# Substitutions in a nanobody against a YubB ferredoxin-like protein

The target is a YubB ferredoxin-like domain-containing protein from Alphaproteobacteria.

Target sequence: MADRVSASIVLGGTMSAADYAELTELIALEGLSIEWDGEPFEPEHRNVGEPLSLCAHEVAFGRFEALEAWCREKRIVYSRWSGSYAGQWGGERVVFSGDGEPAWFAADEDDCVMIGRETAEKLGSMEAIRAHFDAADAKVPPLVVEGSLPERPAA

Starting nanobody, numbered sequentially along the chain: QVQLQESGGGLVQPGGSLRLSCAASGFTFSDYMMYWVRQAPEKGLEWVSTIGRAGTFSYYKDSVKGRFTVSRDNAKNTLYLQMNSLKPEDAAQYYCARGILGRLEDIYRGQGTQVTVSS

Computed backbone of the complex, before any changes:
Amino acid sequence: MADRVSASIVLGGTMSAADYAELTELIALEGLSIEWDGEPFEPEHRNVGEPLSLCAHEVAFGRFEALEAWCREKRIVYSRWSGSYAGQWGGERVVFSGDGEPAWFAADEDDCVMIGRETAEKLGSMEAIRAHFDAADAKVPPLVVEGSLPERPAA
Amino acid sequence: QVQLQESGGGLVQPGGSLRLSCAASGFTFSDYMMYWVRQAPEKGLEWVSTIGRAGTFSYYKDSVKGRFTVSRDNAKNTLYLQMNSLKPEDAAQYYCARGILGRLEDIYRGQGTQVTVSS
């Protein structure tokens, strides 16, 4: 029996049409939808000009391992939240800024980043605490697929 | 019926190599992304590698990247995992799989093949 929790991911950045095709296959592999309990993702579900938000229930270990690895390889920014699994891990947010290593943050069941007393003491100043939260809240850019036609204005 | 059968496991020394195979039948193999997962004793399933339908892209768990290579031959309905520079932490039962990653109710996998790495 795998340990399973709810999880969500927001991703964005610039990619080729071929990369977008790979992304849509990985989204299907991970069983993701644009809304909780929604229909399986289809490429037409994304909102042009926005980051892509996806979610699923019953995610093994709260991670989308193949999708997250793909994002790191392609330098696609992401923020992934996962809920706690009693006795084994707490809720978390993982942020990949498009380069370097992803950063880990404790979060509650509503994806609110939090720190405990020990972490607050180790950070040691309000400036460091603010920087910690600012890093966790780093913005995910819009998803841009290269070579597509210019975005049409609303009618 | 969907059938997957893994083979190629065995005992190897640290630093050694193995090539795993997975024979697929009962479905149109080329229509599906495939992946490898593994399970060490008393541990949960761990994703290892994923390969796209045409075999034109593949991605790996960070700890195996550069050492393992996943490939497929759609004409032979076969998935492969070349494992080089094996470490003791790679010892596990390896499964090829189809379906939504990490959701047991939608996953098809075979019986697995054992990889043992002994010093």

All structures and binding effects here are computed rather than measured, and may be mistaken.

## Round 1: F57->R + G99->L

In the nanobody, F57 of CDR2 rests against target E22 and E25, while G99 of CDR3 grazes target L29. Does F57->R + G99->L improve complementarity at the interface?

Prediction: No, binding worsens sharply.

The variant has no reliable bound structure. Lost aromatic packing or crowding in CDR3 could be responsible. The starting design remains the parent.

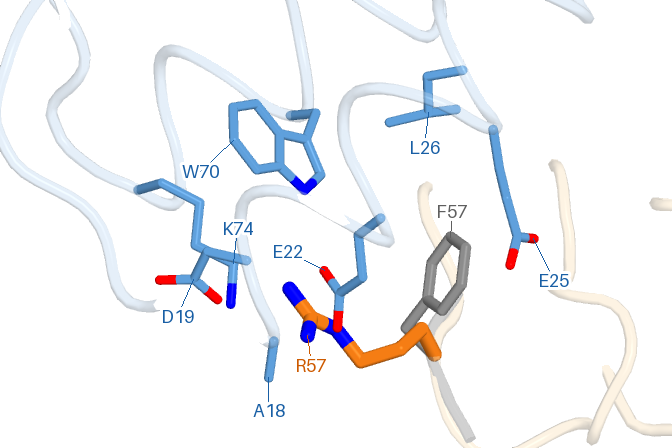
F57->R overlaid on the parent's pose near target E22 and E25, with the old side chain gray, the new one orange and target residues blue. Only one of the repeated predictions is pictured each time, with dashes for its possible hydrogen bonds; some don't hold up in repeat predictions, and the text doesn't count them.

## Round 2: M33->F + F57->Y + L101->Y

M33 in CDR1 touches target E25, L26 and L29, and F57 meets the same helix. L101 in CDR3 holds target L29 through packing and a backbone hydrogen bond. Is this triple variant a stronger binder?

Prediction: No, it is much weaker.

No convincing complex emerges, perhaps because the larger side chains cannot all fit.

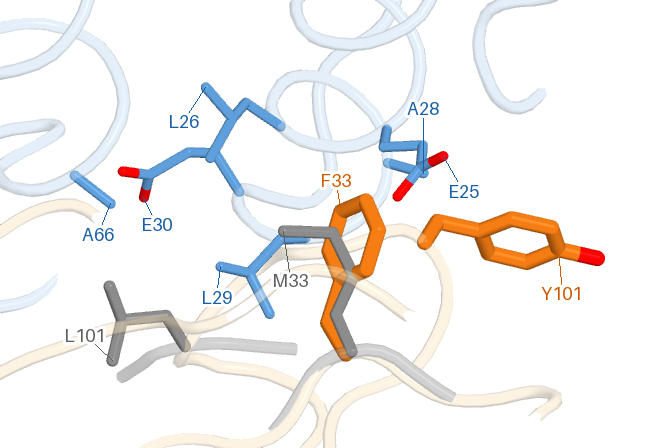
L101->Y + M33->F overlaid on the parent's pose near target E25, L26 and L29.

## Round 3: I100->G + I107->G

In CDR3, I100 leans on target G31, while I107 makes no lasting target contact. Relative to the parent, does I100->G + I107->G bind more tightly or more loosely?

Prediction: Far more loosely.

The nanobody's placement becomes uncertain. Two extra glycines may leave the loop too flexible to hold its shape.

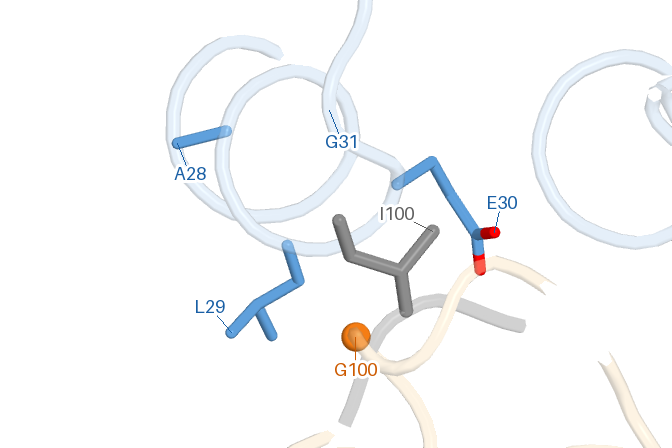
I100->G beside target E30 and G31.

## Round 4: M33->L + R53->K

M33 spans target E25, L26 and L29, and R53 in CDR2 also presses on E25. Does M33->L + R53->K improve the fit with the target?

Prediction: Yes, binding improves.

L33 keeps only the contact with target E25, which K53 merely brushes, and the nanobody's G102 backbone loses a hydrogen bond to target R4. These thinner contacts do not explain the gain. Both substitutions carry forward into the new parent.

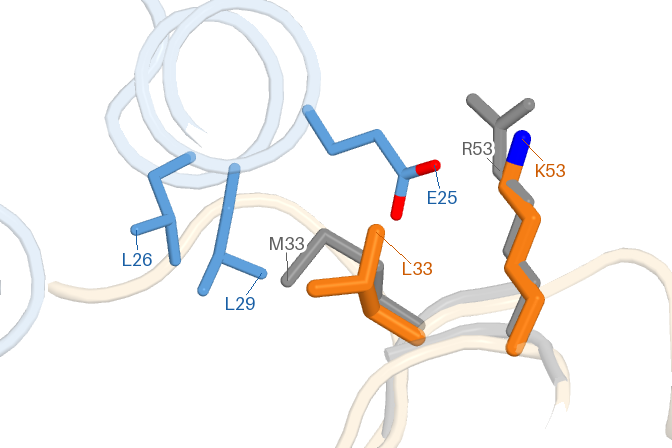
M33->L + R53->K beside target E25, L26 and L29.

## Round 5: K53->R + E105->D

K53 lightly touches target E25, and E105 in CDR3 forms a salt bridge with target R4. Is the K53->R + E105->D variant a stronger binder?

Prediction: No, it is a far weaker one.

Both substitutions preserve charge, and without a dependable bound structure, contacts cannot account for the drop.

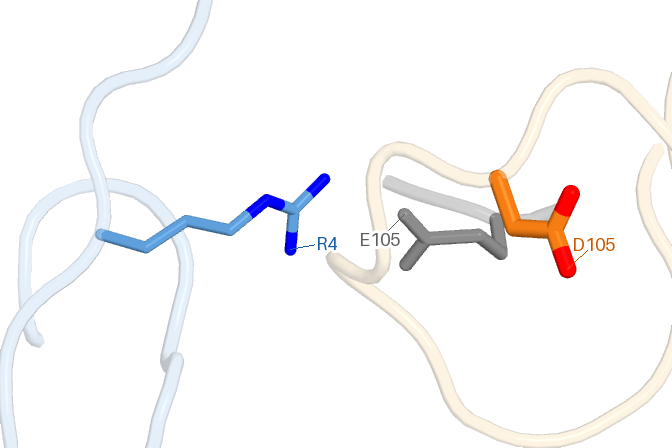
E105->D next to target R4.

## Round 6: L33->V + G102->S + E105->D

L33 sits against target E25, G102 skims target R4, E58, V59 and A60, and E105 pairs with R4. Is this variant a tighter or a looser binder than the parent?

Prediction: Tighter.

S102 hydrogen-bonds to the backbone of target E30, nestles against target E30 and F64, and makes a backbone-to-backbone hydrogen bond with target A60. V33 reaches target E25 and L29, while D105 keeps the salt bridge and adds packing against R4. Elsewhere, K53 gains a backbone hydrogen bond to target E25, and L104 meets target A60.

Serine plausibly anchors CDR3, though no substitution can be credited alone. E105->D also features in round 5, so its context appears to matter. All three substitutions join the parent.

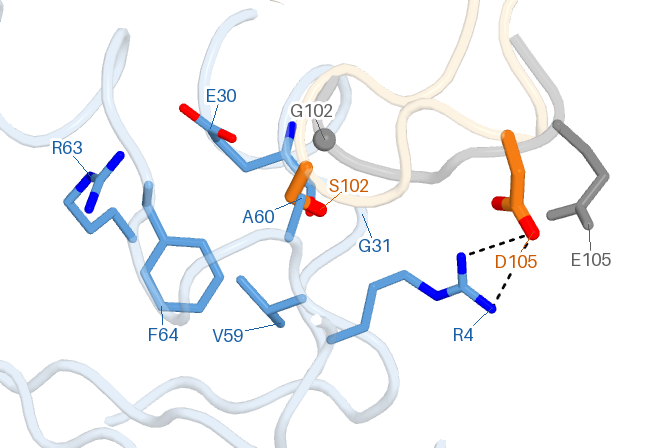
G102->S + E105->D among target R4, E30, A60 and F64.

## Round 7: K53->E + L101->K

K53 and L101 engage target E25 and L29 respectively, each through packing and a backbone hydrogen bond. Does K53->E + L101->K improve complementarity?

Prediction: No, binding worsens greatly.

No clear binding mode remains. Glutamate may repel target E25, and lysine brings a charge to a hydrophobic contact.

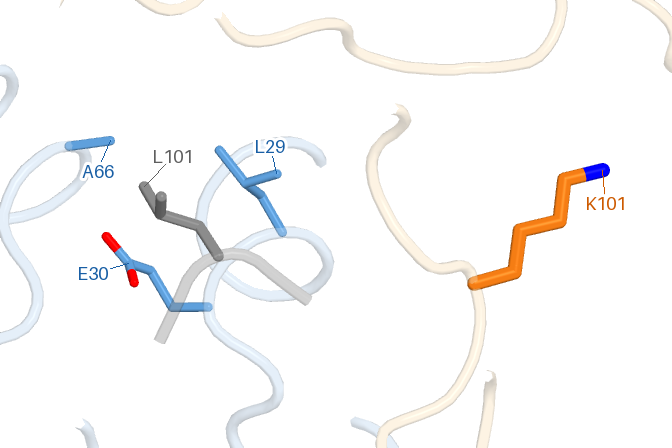
L101->K overlaid on the parent's pose near target L29, E30 and A66.

## Round 8: G99->L + R103->G

G99 only grazes target L29, and R103 has slight contact with target R4, H57 and E58. Does G99->L + R103->G make a stronger binder?

Prediction: No, a much weaker one.

The complex is poorly defined. With so little direct contact at stake, moving glycine's backbone freedom within CDR3 may distort the loop. G99->L recurs from round 1, again with a partner that could share the blame.

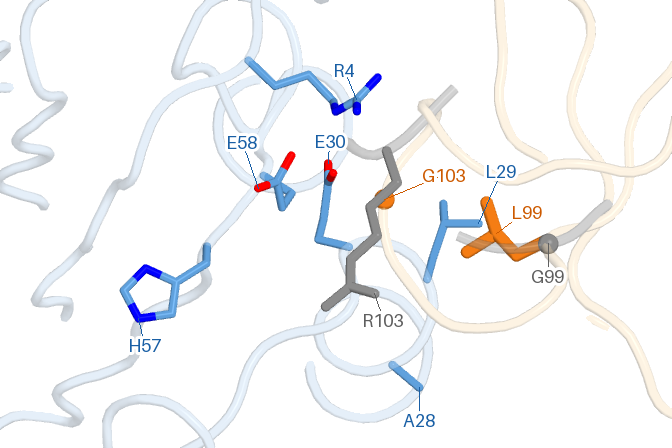
R103->G + G99->L overlaid on the parent's pose near target R4, L29, H57 and E58.

## Round 9: Y35->M + F57->N + S102->A

Y35 in CDR1 contacts target L29, F57 covers target E22, E25 and L26, and S102 hydrogen-bonds to target E30 and A60. Is binding tighter or looser after these substitutions?

Prediction: Much looser.

The variant cannot be placed with confidence. Removing two aromatic rings and the serine hydroxyl probably costs both packing and hydrogen bonding.

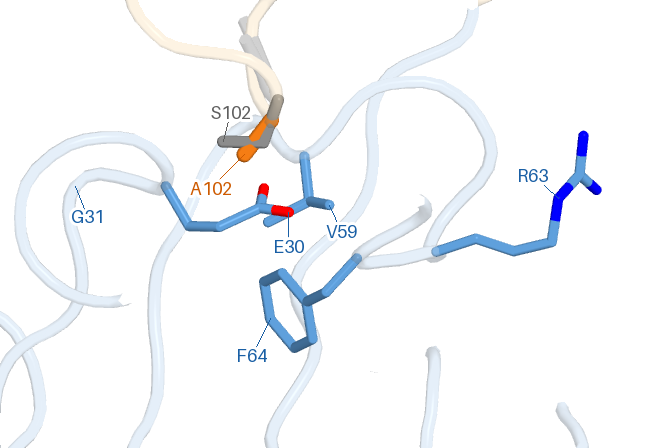
S102->A beside target E30 and F64.

## Round 10: Y35->Q + L101->I

Y35 and L101 both lie against target L29, and L101 also bonds to its backbone. Does Y35->Q + L101->I improve the match between the surfaces?

Prediction: No, binding worsens substantially.

Q35 still meets L29, but I101 lets go and only brushes target R4 and A60. T50 loses target L29, and K61 loses its salt bridge to target E65. I100 now touches target L29 and E30, while S102 trades its hydrogen bond to the E30 backbone for another to the same residue. The interface seems to shift unfavorably.

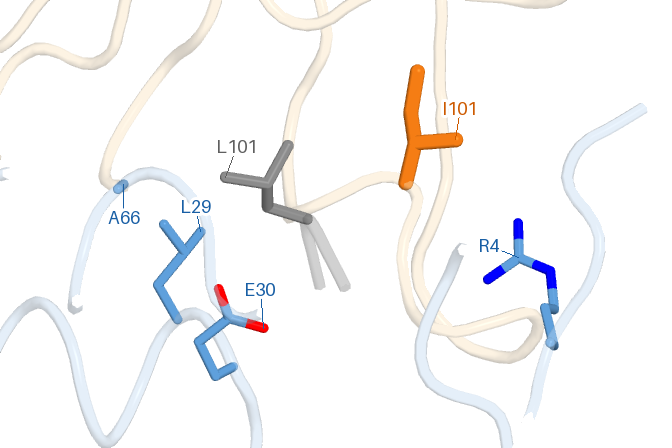
L101->I near target R4, L29 and E30.

## Round 11: T50->V + L101->F

T50 in CDR2 joins L101 in the cluster around target L29. Is the T50->V + L101->F variant a stronger binder?

Prediction: No, it is weaker.

V50 contacts target L26 and A66 instead. F101 loses the backbone hydrogen bond and scarcely reaches target L29 and A60, while S102 leaves target F64. The ring may be too bulky to seat the loop.

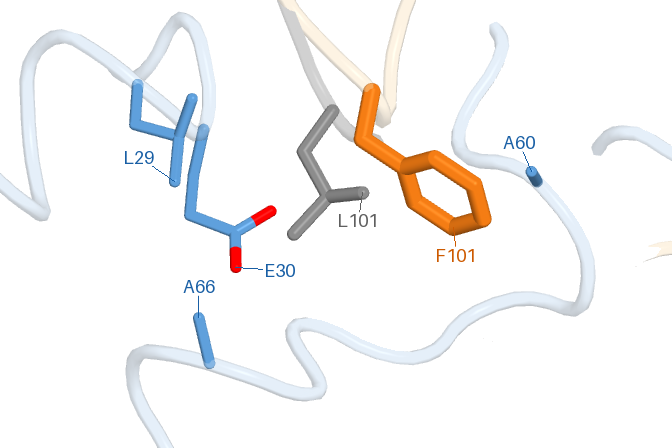
L101->F near target L29, A60 and A66.

## Round 12: Y35->I + I100->M + L101->G

Y35 and L101 grip target L29, with I100 on target G31 nearby. Compared with the parent, is this variant a tighter or a looser binder?

Prediction: Far looser.

No trustworthy arrangement appears. Shrinking two side chains likely leaves L29 poorly covered.

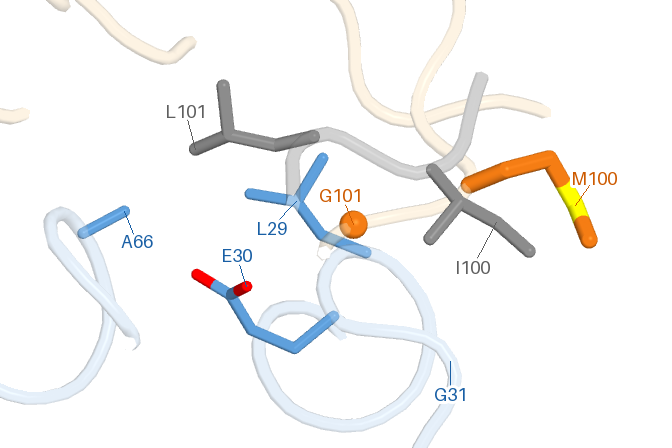
L101->G + I100->M beside target L29, E30 and G31.

## Round 13: L101->I + D105->I

L101 holds target L29, and D105 makes a salt bridge with target R4. Does L101->I + D105->I improve complementarity at the interface?

Prediction: No, binding worsens.

This time I101 keeps both L29 interactions and adds contact with target E30. I105 still touches R4 but cannot pair with its charge. The lost salt bridge is the likelier cause, although it is not tested alone.

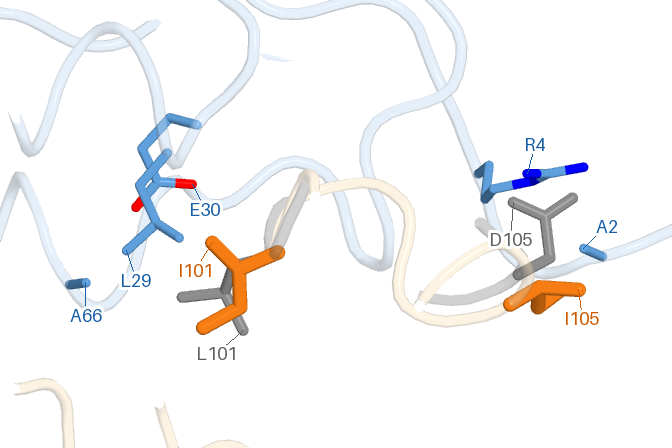
L101->I + D105->I near target R4, L29 and E30.

## Round 14: V33->F + S102->L

V33 rests on target E25 and L29, while S102 sits among target E30, A60 and F64. Does V33->F + S102->L give a stronger binder?

Prediction: No, a far weaker one.

The bound geometry is unresolved. Both side chains grow and may crowd the target, and leucine lacks serine's hydroxyl.

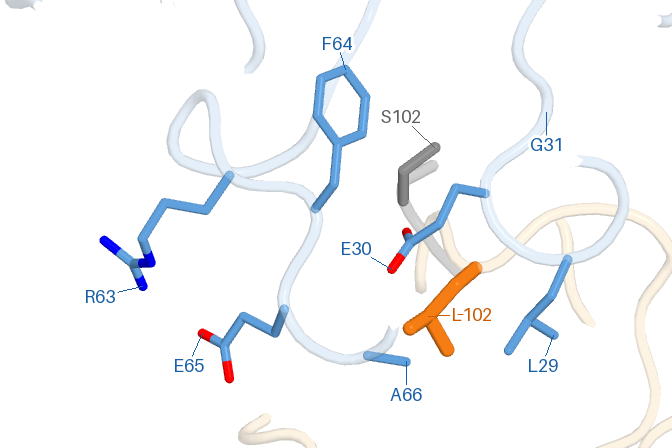
S102->L overlaid on the parent's pose near target E30 and F64.

## Round 15: G52->Q + L101->N + S102->L

G52 in CDR2 just reaches target E25, while L101 and S102 hydrogen-bond to the target backbone at L29, E30 and A60. Relative to the parent, is this variant tighter or looser?

Prediction: Much looser.

It finds no credible position on the target. A polar residue at 101 and extra bulk at 52 and 102 could each contribute.

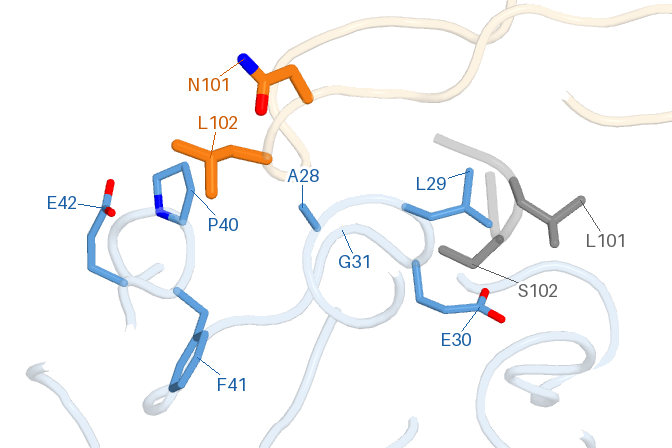
S102->L + L101->N overlaid on the parent's pose near target L29, E30 and G31.

## M33->V + R53->K + G102->S + E105->D

The round 6 design is the best of the series. It is predicted to bind far better than the start, with moderate confidence in the modelled interface.

Final sequence: QVQLQESGGGLVQPGGSLRLSCAASGFTFSDYVMYWVRQAPEKGLEWVSTIGKAGTFSYYKDSVKGRFTVSRDNAKNTLYLQMNSLKPEDAAQYYCARGILSRLDDIYRGQGTQVTVSS

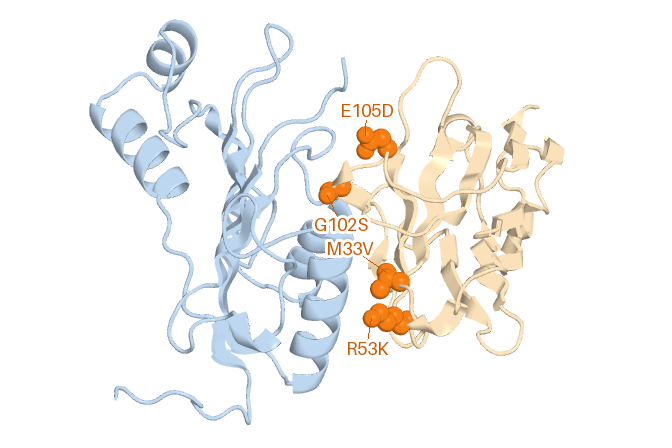
The final complex, with the target pale blue, the nanobody pale orange and side chains that differ from the start as orange spheres.

## What this target wants

The predictions favor close packing around target L29, supplied by nanobody V33, Y35, T50 and L101. Aromatic residues cover the surrounding helices: F57 on target E22, E25 and L26, Y59 on target W70 and E73, and W47 on target E65, A66 and A69.

In CDR3, they favor leucine at 101, a small hydrogen-bond donor at 102 facing the target E30 backbone, and an acid at 105 opposite target R4. Framework residues K61, D62 and K65, never varied here, pair with target E65, R72 and E73 respectively.

Because substitutions always come in groups, individual preferences remain inferences. Still, the predictions argue against replacing L101, losing the rings at 35 and 57, placing phenylalanine at 33 or leucine at 99 or 102, and removing the negative charge at 105.